The target is a bacterial blue (type 1) copper domain-containing protein: MGKLRMLAAAGALVLAACSSTPAPQEVRVEATEFAFGPATIEVTAGLPVTLTLANVGSVEHDLTVQEIPLAERSAAEGPMEGHTMSPEAEQAQLHVAAPAGQPAELTFTPTQPGTYEFACSVPGHKEAGMIGTLVVRP

The starting antibody Fv, numbered sequentially along each chain, is: VH: EVQLVESGGGLVQPGGSLRLSCAASEFTISDYAMSWVRQAPGKGLEWVSVIFINGVTHYADSVKGRFTISRDSSKNTLYLQMNSLRAEDTAVYYCARGNKHGTFDYWGQGTLVTVSS VL: DIQMTQPPSPLFASVGDRVTITCRASQSIELGLAWYQQKPGKAPKLLIYKASDLESGVPSRFSGSGSETEFTLTISSLQPDDFATYYCQQAYTPPFTFGQGTKVEIK

Predicted complex (target, then binder):
């Protein structure tokens, strides 16, 4: 008389393919009269970016990128309080405006590695040197 | 203490040239936007020119094509090259440091330029 | 260019008076306005930036107000040291233009 012991081999691998997606990328850019700091920011393609534009100046500044490949939904705007859009800001694929002394946020997902210029679209500010570079790494 | 010291002013005939210098101490000149501001005798302030941190320059219409702003970081010195001088360029010329609000927080004591026959 | 307009000089006042000096911009400059004090034979001195923020070391009797196109410098109780010329300047965009100045003289 042998009693068969059934060991429950419930070792079925139920490991769902976990996306090893890193945490969203958070970057901060300070705006002054007349500069962005830092003037170069680096992000990774395919990952969400939360960009904070921290305006510590006396006038409204924005951050625009005219053309940049983005995942499906391309535009996020910061809070709008009587903001008048310049023609350049209306055509930009990335745009965030920050009132004097207040921050604003923009969330986006870049899809193609490369370098992309960002600038303030307030008249005269790009010419005064309010330009920076968004580096999208592979 | 931040200091700005202008030099190079003097008497010059119309059509002549001068180069103004502004020596800066206690800060690095290339870390700030730097301007020239002038004041004719008995008159108000007139902004003349700026060089921004990134090296971009701007000029008042009254001096465009005749004046050139520049800086030398190794000497911590701002310059204004003034060519084709006119009587209306007669003024005290101030060197001024720009802050992060586009305003002038430090000024030199000025150097006098007199353009007269 | 953005033109900055101040009222005609001189403005006559007595010690102890509340003095107001206005400045008008030809277009909106938001809060991008500075006020300067200048005494004869001296360089200008920054008093106010961002329309209303007091520069370090400036007495609290000075205040600034306004936005967009209309701005005011106020001296709450005029002191003997305050007889001087006052300039506004826009910091919105180059060229960084000044007002013509307003001289405060003893009455």
């Amino acid at each position: 008389m042998g009693k068969l012991r059934m060991l429950a081999a419930a070792g079925a691998l139920v490991l769902a393919a976990c996306s090893s997606t890193p945490a969203p990328q958070e970057v901060r850019v300070e705006a002054t009269e007349f500069a962005f700091g830092p003037a170069t920011i680096e992000v990774t393609a395919g990952l969400p970016v939360t960009l904070t534009l921290a305006n510590v100046g006396s006038v409204e500044h924005d951050l625009t990128v005219q053309e940049i490949p983005l995942a499906e939904r391309s535009a996020a705007e910061g809070p709008m309080e009587g903001h008048t859009m310049s023609p350049e800001a209306e055509q930009a694929q990335l745009h965030v405006a920050a009132p004097a002394g207040q921050p604003a946020e923009l969330t986006f997902t870049p899809t193609q590695p490369g370098t992309y210029e960002f600038a303030c679209s307030v008249p005269g500010h790009k010419e005064a040197g309010m330009i920076g570079t968004l580096v999208v790494r592979p | 203490e931040v200091q700005l010291v202008e030099s190079g002013g003097g008497l010059v005939q119309p059509g002549g040239s001068l180069r103004l210098s502004c020596a800066a101490s206690e800060f690095t000149i290339s870390d700030y936007a730097m301007s020239w501001v002038r004041q004719a005798p008995g008159k108000g302030l007139e902004w003349v020119s700026v060089i921004f941190i990134n090296g971009v320059t701007h000029y008042a219409d009254s001096v465009k094509g005749r004046f050139t702003i520049s800086r030398d970081s190794s000497k911590n010195t701002l310059y204004l090259q003034m060519n084709s001088l006119r009587a209306e360029d007669t003024a005290v010329y101030y060197c001024a440091r720009g802050n992060k609000h586009g305003t002038f927080d430090y000024w030199g004591q000025g150097t006098l330029v007199t353009v007269s026959s | 260019d953005i033109q900055m307009t101040q009222p005609p000089s001189p403005l006559f006042a007595s010690v102890g008076d509340r003095v107001t000096i206005t400045c008008r911009a030809s277009q909106s400059i938001e809060l991008g306005l500075a006020w300067y004090q200048q005494k004869p034979g001296k360089a200008p001195k920054l008093l106010i930036y961002k329309a209303s923020d007091l520069e370090s070391g400036v007495p609290s009797r000075f205040s600034g107000s306004g936005s967009e196109t209309e701005f005011t410098l106020t001296i709450s109780s005029l002191q003997p040291d305050d007889f001087a010329t006052y300039y506004c300047q826009q910091a919105y965009t180059p060229p960084f233009t000044f007002g013509q100045g307003t001289k405060v003289e003893i009455k």

All structures and outcomes here are computed, with no binding measurements behind them.

We begin with VL L31->D + Y92->F, which is predicted to be deleterious. F92 keeps the tyrosine's contacts with target V59, V122 and H125. D31, however, loses the backbone hydrogen bond and packing with target S58, and VL E30 stops packing against target E60. An extra acid may be unwelcome near that glutamate.

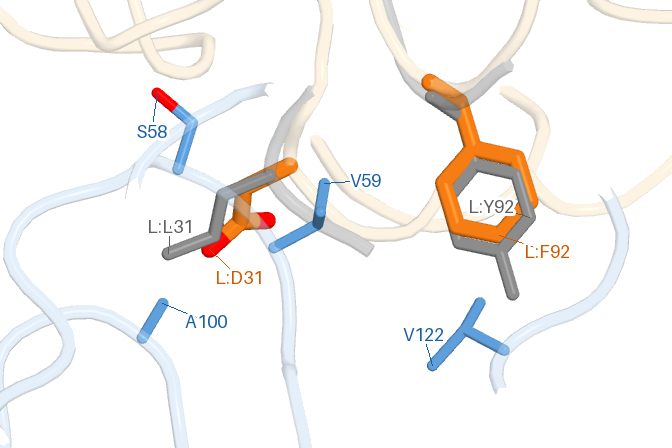
VL L31->D + Y92->F near target S58, V59, A100 and V122, with old side chains gray, new ones orange and the target blue. Here and below, any dashes link polar atoms that lie close in one sampled model; the text goes by what most predictions agree on, which may be fewer bonds.

VH H58->S + VL Y92->I comes out behind the start in the prediction. Serine gives up the histidine's faint contact with target E127. Isoleucine still meets target V59 and H125 but leaves V122, and neighboring VL T93 loses its hydrogen bond to target P123. Either change could be responsible.

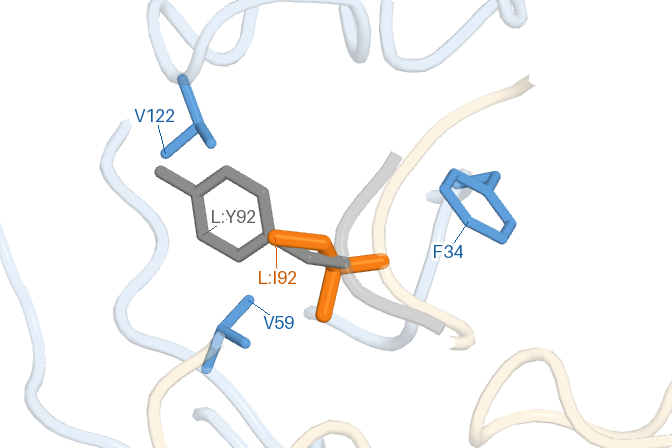
VL Y92->I with target F34, V59 and V122.

With VL E30->I + A91->L, the prediction falls far behind. E30 normally lies against target V59 and E60, hydrogen-bonding to the E60 backbone, which an isoleucine side chain cannot do. Leucine adds bulk where alanine grazes target E33 and F34. The mutant cannot be placed reliably, so the cause is uncertain.

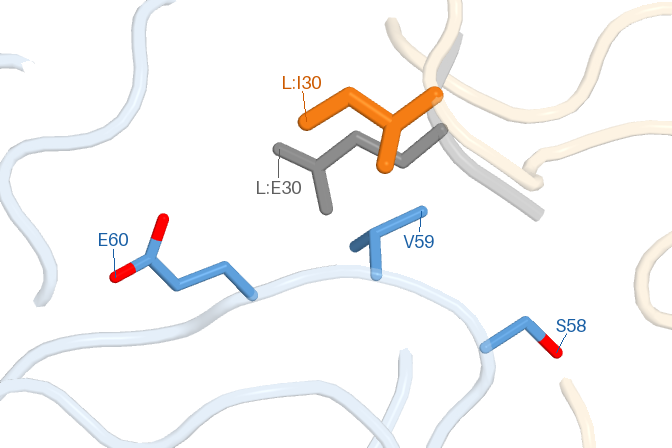
VL E30->I, overlaid on the earlier design's pose, with target S58, V59 and E60.

VL I29->Y + Y92->A is predicted to be strongly deleterious. A large ring replaces an isoleucine that only brushes target V59, while alanine removes the ring resting on target V59 and V122. Crowding or lost packing is plausible, but again there is no dependable pose to inspect.

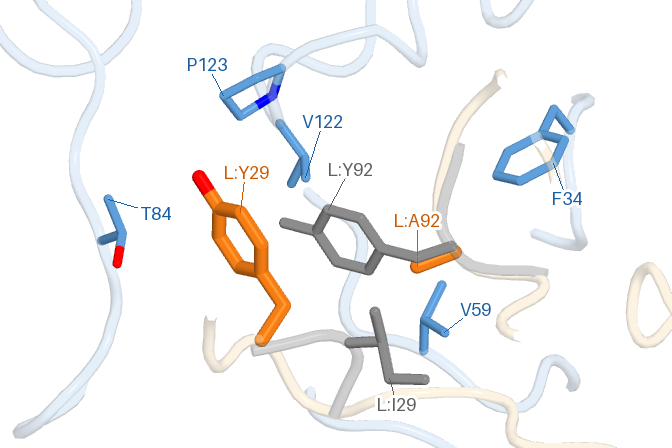
VL I29->Y + Y92->A with target F34, V59, T84, V122 and P123.

VL A91->S + T93->V comes out ahead in the prediction. Serine, like alanine, only skims target E33 and F34. Valine resembles threonine without the hydroxyl, and it trades a hydrogen bond to the target P123 backbone for packing against G124 and H125. The like-charge encounter between VL E30 and target E60 also disappears. Both changes go forward as the current lead.

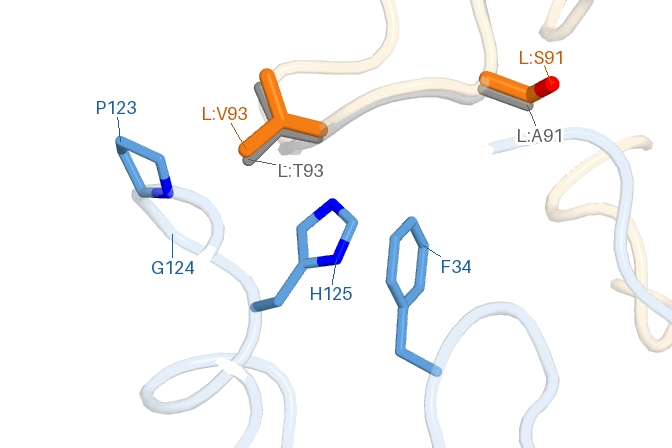
VL A91->S + T93->V with target F34, P123, G124 and H125.

VH H58->L + VL Y92->M is predicted to be beneficial. In the current lead, H58 lies against target E127 and hydrogen-bonds to its backbone. Leucine settles on target A128 instead, a natural nonpolar pairing, and VH N54 gains a hydrogen bond to the target G129 backbone. Flexible methionine keeps target V59 and the backbone bond to H125 but leaves V122, so that contact seems dispensable. We cannot divide the credit, and both changes join the current lead.

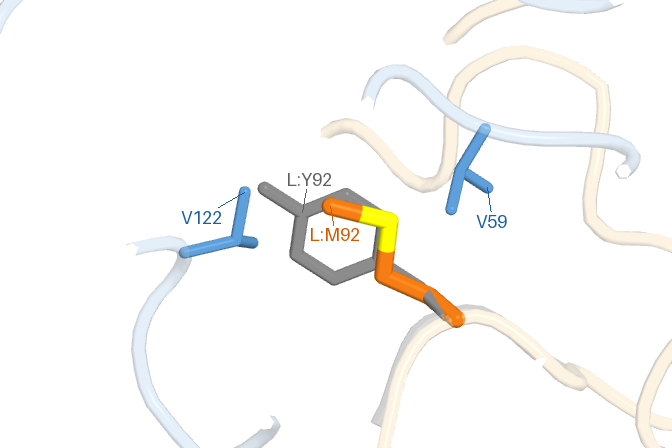
VL Y92->M with target V59 and V122.

The prediction puts VL I29->L + G32->S behind the current lead. Before and after, position 29 lightly touches target V59, and position 32 target S58 and V59. The contacts do not explain the setback.

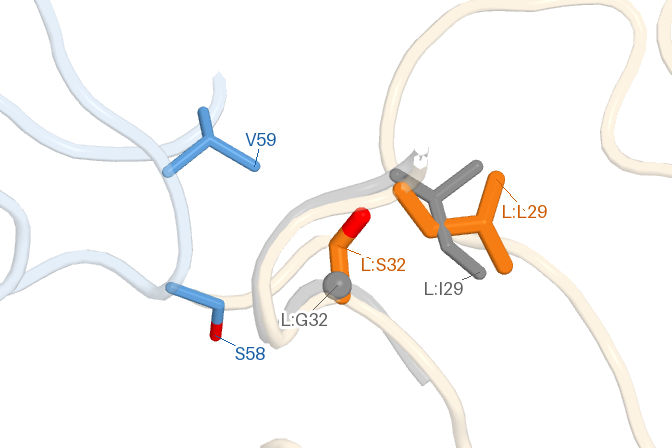
VL I29->L + G32->S with target S58 and V59.

VH F52->L + L58->T is predicted to be deleterious. The phenylalanine spans target F34 and A128, whereas leucine reaches only A128. At 58, the shorter, more polar threonine loses A128 and finds no stable partner. Thinner coverage of this nonpolar patch is the likely cost.

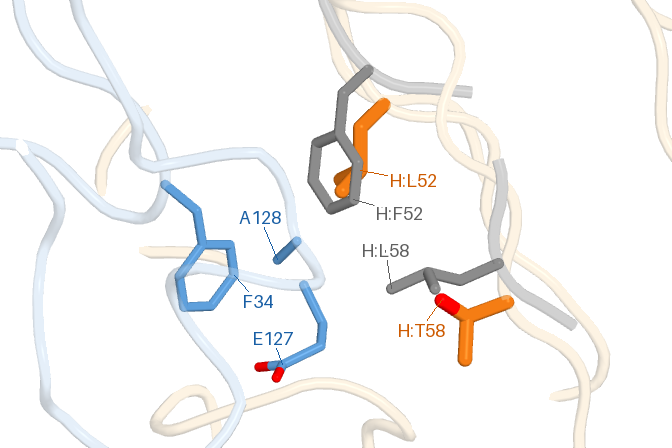
VH F52->L + L58->T with target F34, E127 and A128.

For VH N54->S + VL V93->T, the predicted effect is neutral, and the current lead stays. Serine is too short, it seems, to keep the hydrogen bond to target G129. Threonine exchanges packing on target G124 and H125 for its original bond to P123. Unless the changes offset each other, neither that valine nor the G129 bond is essential.

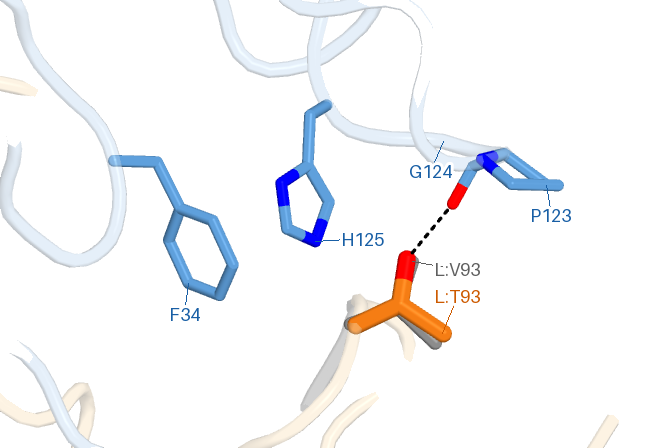
VL V93->T with target F34, P123, G124 and H125.

VH K100->I + VL L31->Q comes out level in the prediction and is not adopted. Isoleucine preserves the lysine's packing on target T32 and its backbone bond with E33, so the positive charge appears optional. Glutamine loses the backbone bond to target S58, and VL E30 slips off target E60. The D31 mutant shares those losses, so they alone probably do not explain its setback.

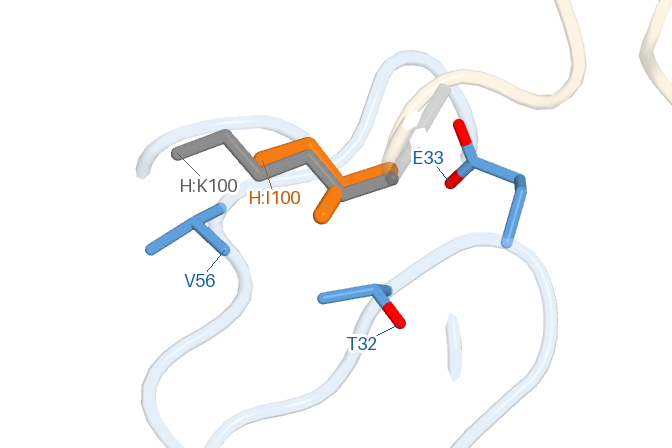
VH K100->I with target T32, E33 and V56.

VH H101->Y + VL P94->I comes out far behind in the prediction. Tyrosine still rests on target G57 but loses the histidine's hydrogen bond to S58. Isoleucine keeps target F34 but loses the proline's contact with A128. VH N54 and VL V93 also lose their contacts, and VL E30 again approaches the like charge of target E60, suggesting a wider shift.

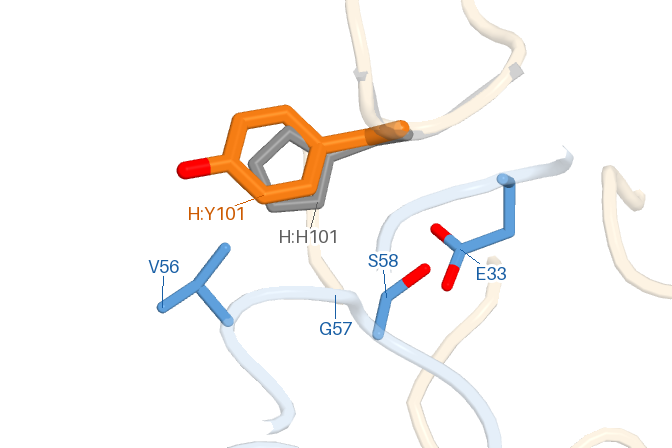
VH H101->Y with target E33, V56, G57 and S58.

VH L58->F + H101->Y is predicted to be strongly deleterious. Phenylalanine covers target E127 as well as A128, but tyrosine again misses S58. VH N54 loses target G129, VL V93 loses H125, and VL P94 loses A128. Tyrosine is the common suspect in these two mutants, perhaps because its longer ring cannot put a polar atom where histidine does, though it is never tested alone.

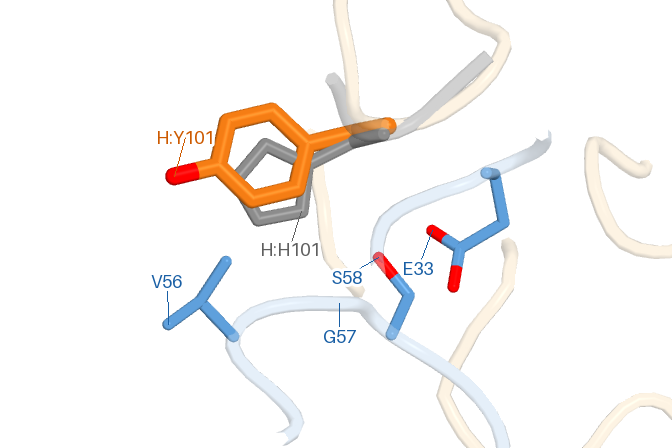
VH H101->Y with target E33, V56, G57 and S58.

VH F52->R + G102->F falls well behind in the prediction, by a large margin. Arginine keeps target F34, gives up packing on A128, and hydrogen-bonds to the backbones of E33, F34 and A128. The new phenylalanine presses on target F34, which glycine only grazes. Meanwhile, VL P94 loses target F34 and VL V93 loses H125. Burying a charge or crowding the patch may cost more than the new bonds repay.

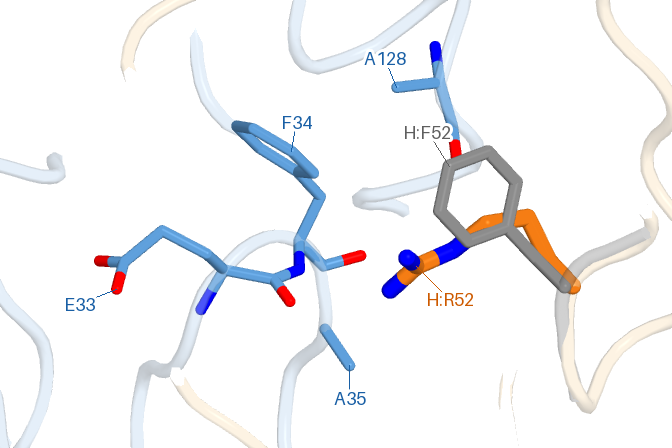
VH F52->R with target E33, F34, A35 and A128.

VL G32->S + F96->D is predicted to be deleterious. Serine again leaves the light contacts with target S58 and V59 unchanged. Aspartate removes the aromatic packing against target F34 and makes no lasting contact, probably a poor exchange beside a nonpolar ring. Serine at 32 appears in an earlier setback too, so it may contribute.

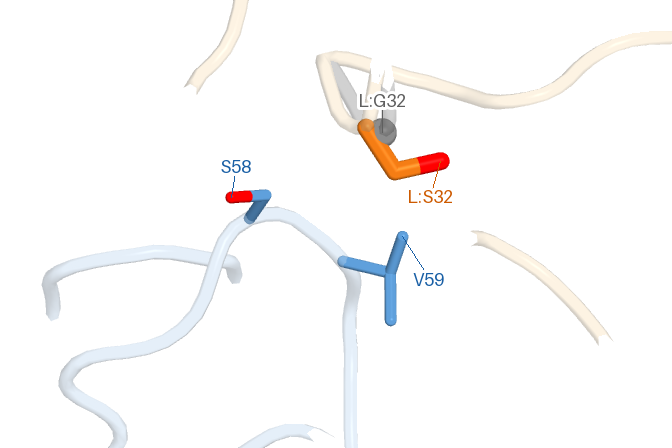
VL G32->S with target S58 and V59.

The best design overall carries VH H58->L with VL A91->S + Y92->M + T93->V. It comes out far ahead of the start in the prediction, with a confidently modelled interface: VH: EVQLVESGGGLVQPGGSLRLSCAASEFTISDYAMSWVRQAPGKGLEWVSVIFINGVTLYADSVKGRFTISRDSSKNTLYLQMNSLRAEDTAVYYCARGNKHGTFDYWGQGTLVTVSS VL: DIQMTQPPSPLFASVGDRVTITCRASQSIELGLAWYQQKPGKAPKLLIYKASDLESGVPSRFSGSGSETEFTLTISSLQPDDFATYYCQQSMVPPFTFGQGTKVEIK

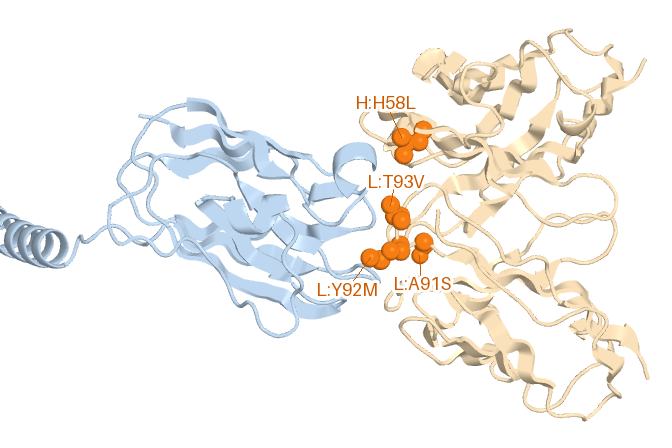
The final complex, with the target pale blue, the binder pale orange and side chains that differ from the start as orange spheres.

So what does this target want? With the caution that every change comes paired with another, the predictions favor nonpolar cover over target F34 and A128: aromatic rings at VH 52 and VL 96, leucine at VH 58 and proline at VL 94. Along target G57 to E60, they favor keeping histidine at VH 101 and glutamate at VL 30 for hydrogen bonding, with methionine at VL 92 against V59. VL 91 does best small, and VL 93 accepts valine or threonine. VH 54 and VH 100 look tolerant.

The predictions argue against charges beside target F34, tyrosine at VH 101, an acid at VL 31, and added bulk at VL 29, VL 32 or VH 102. New hydrogen bonds are not expected to rescue a design that disturbs the packing around them.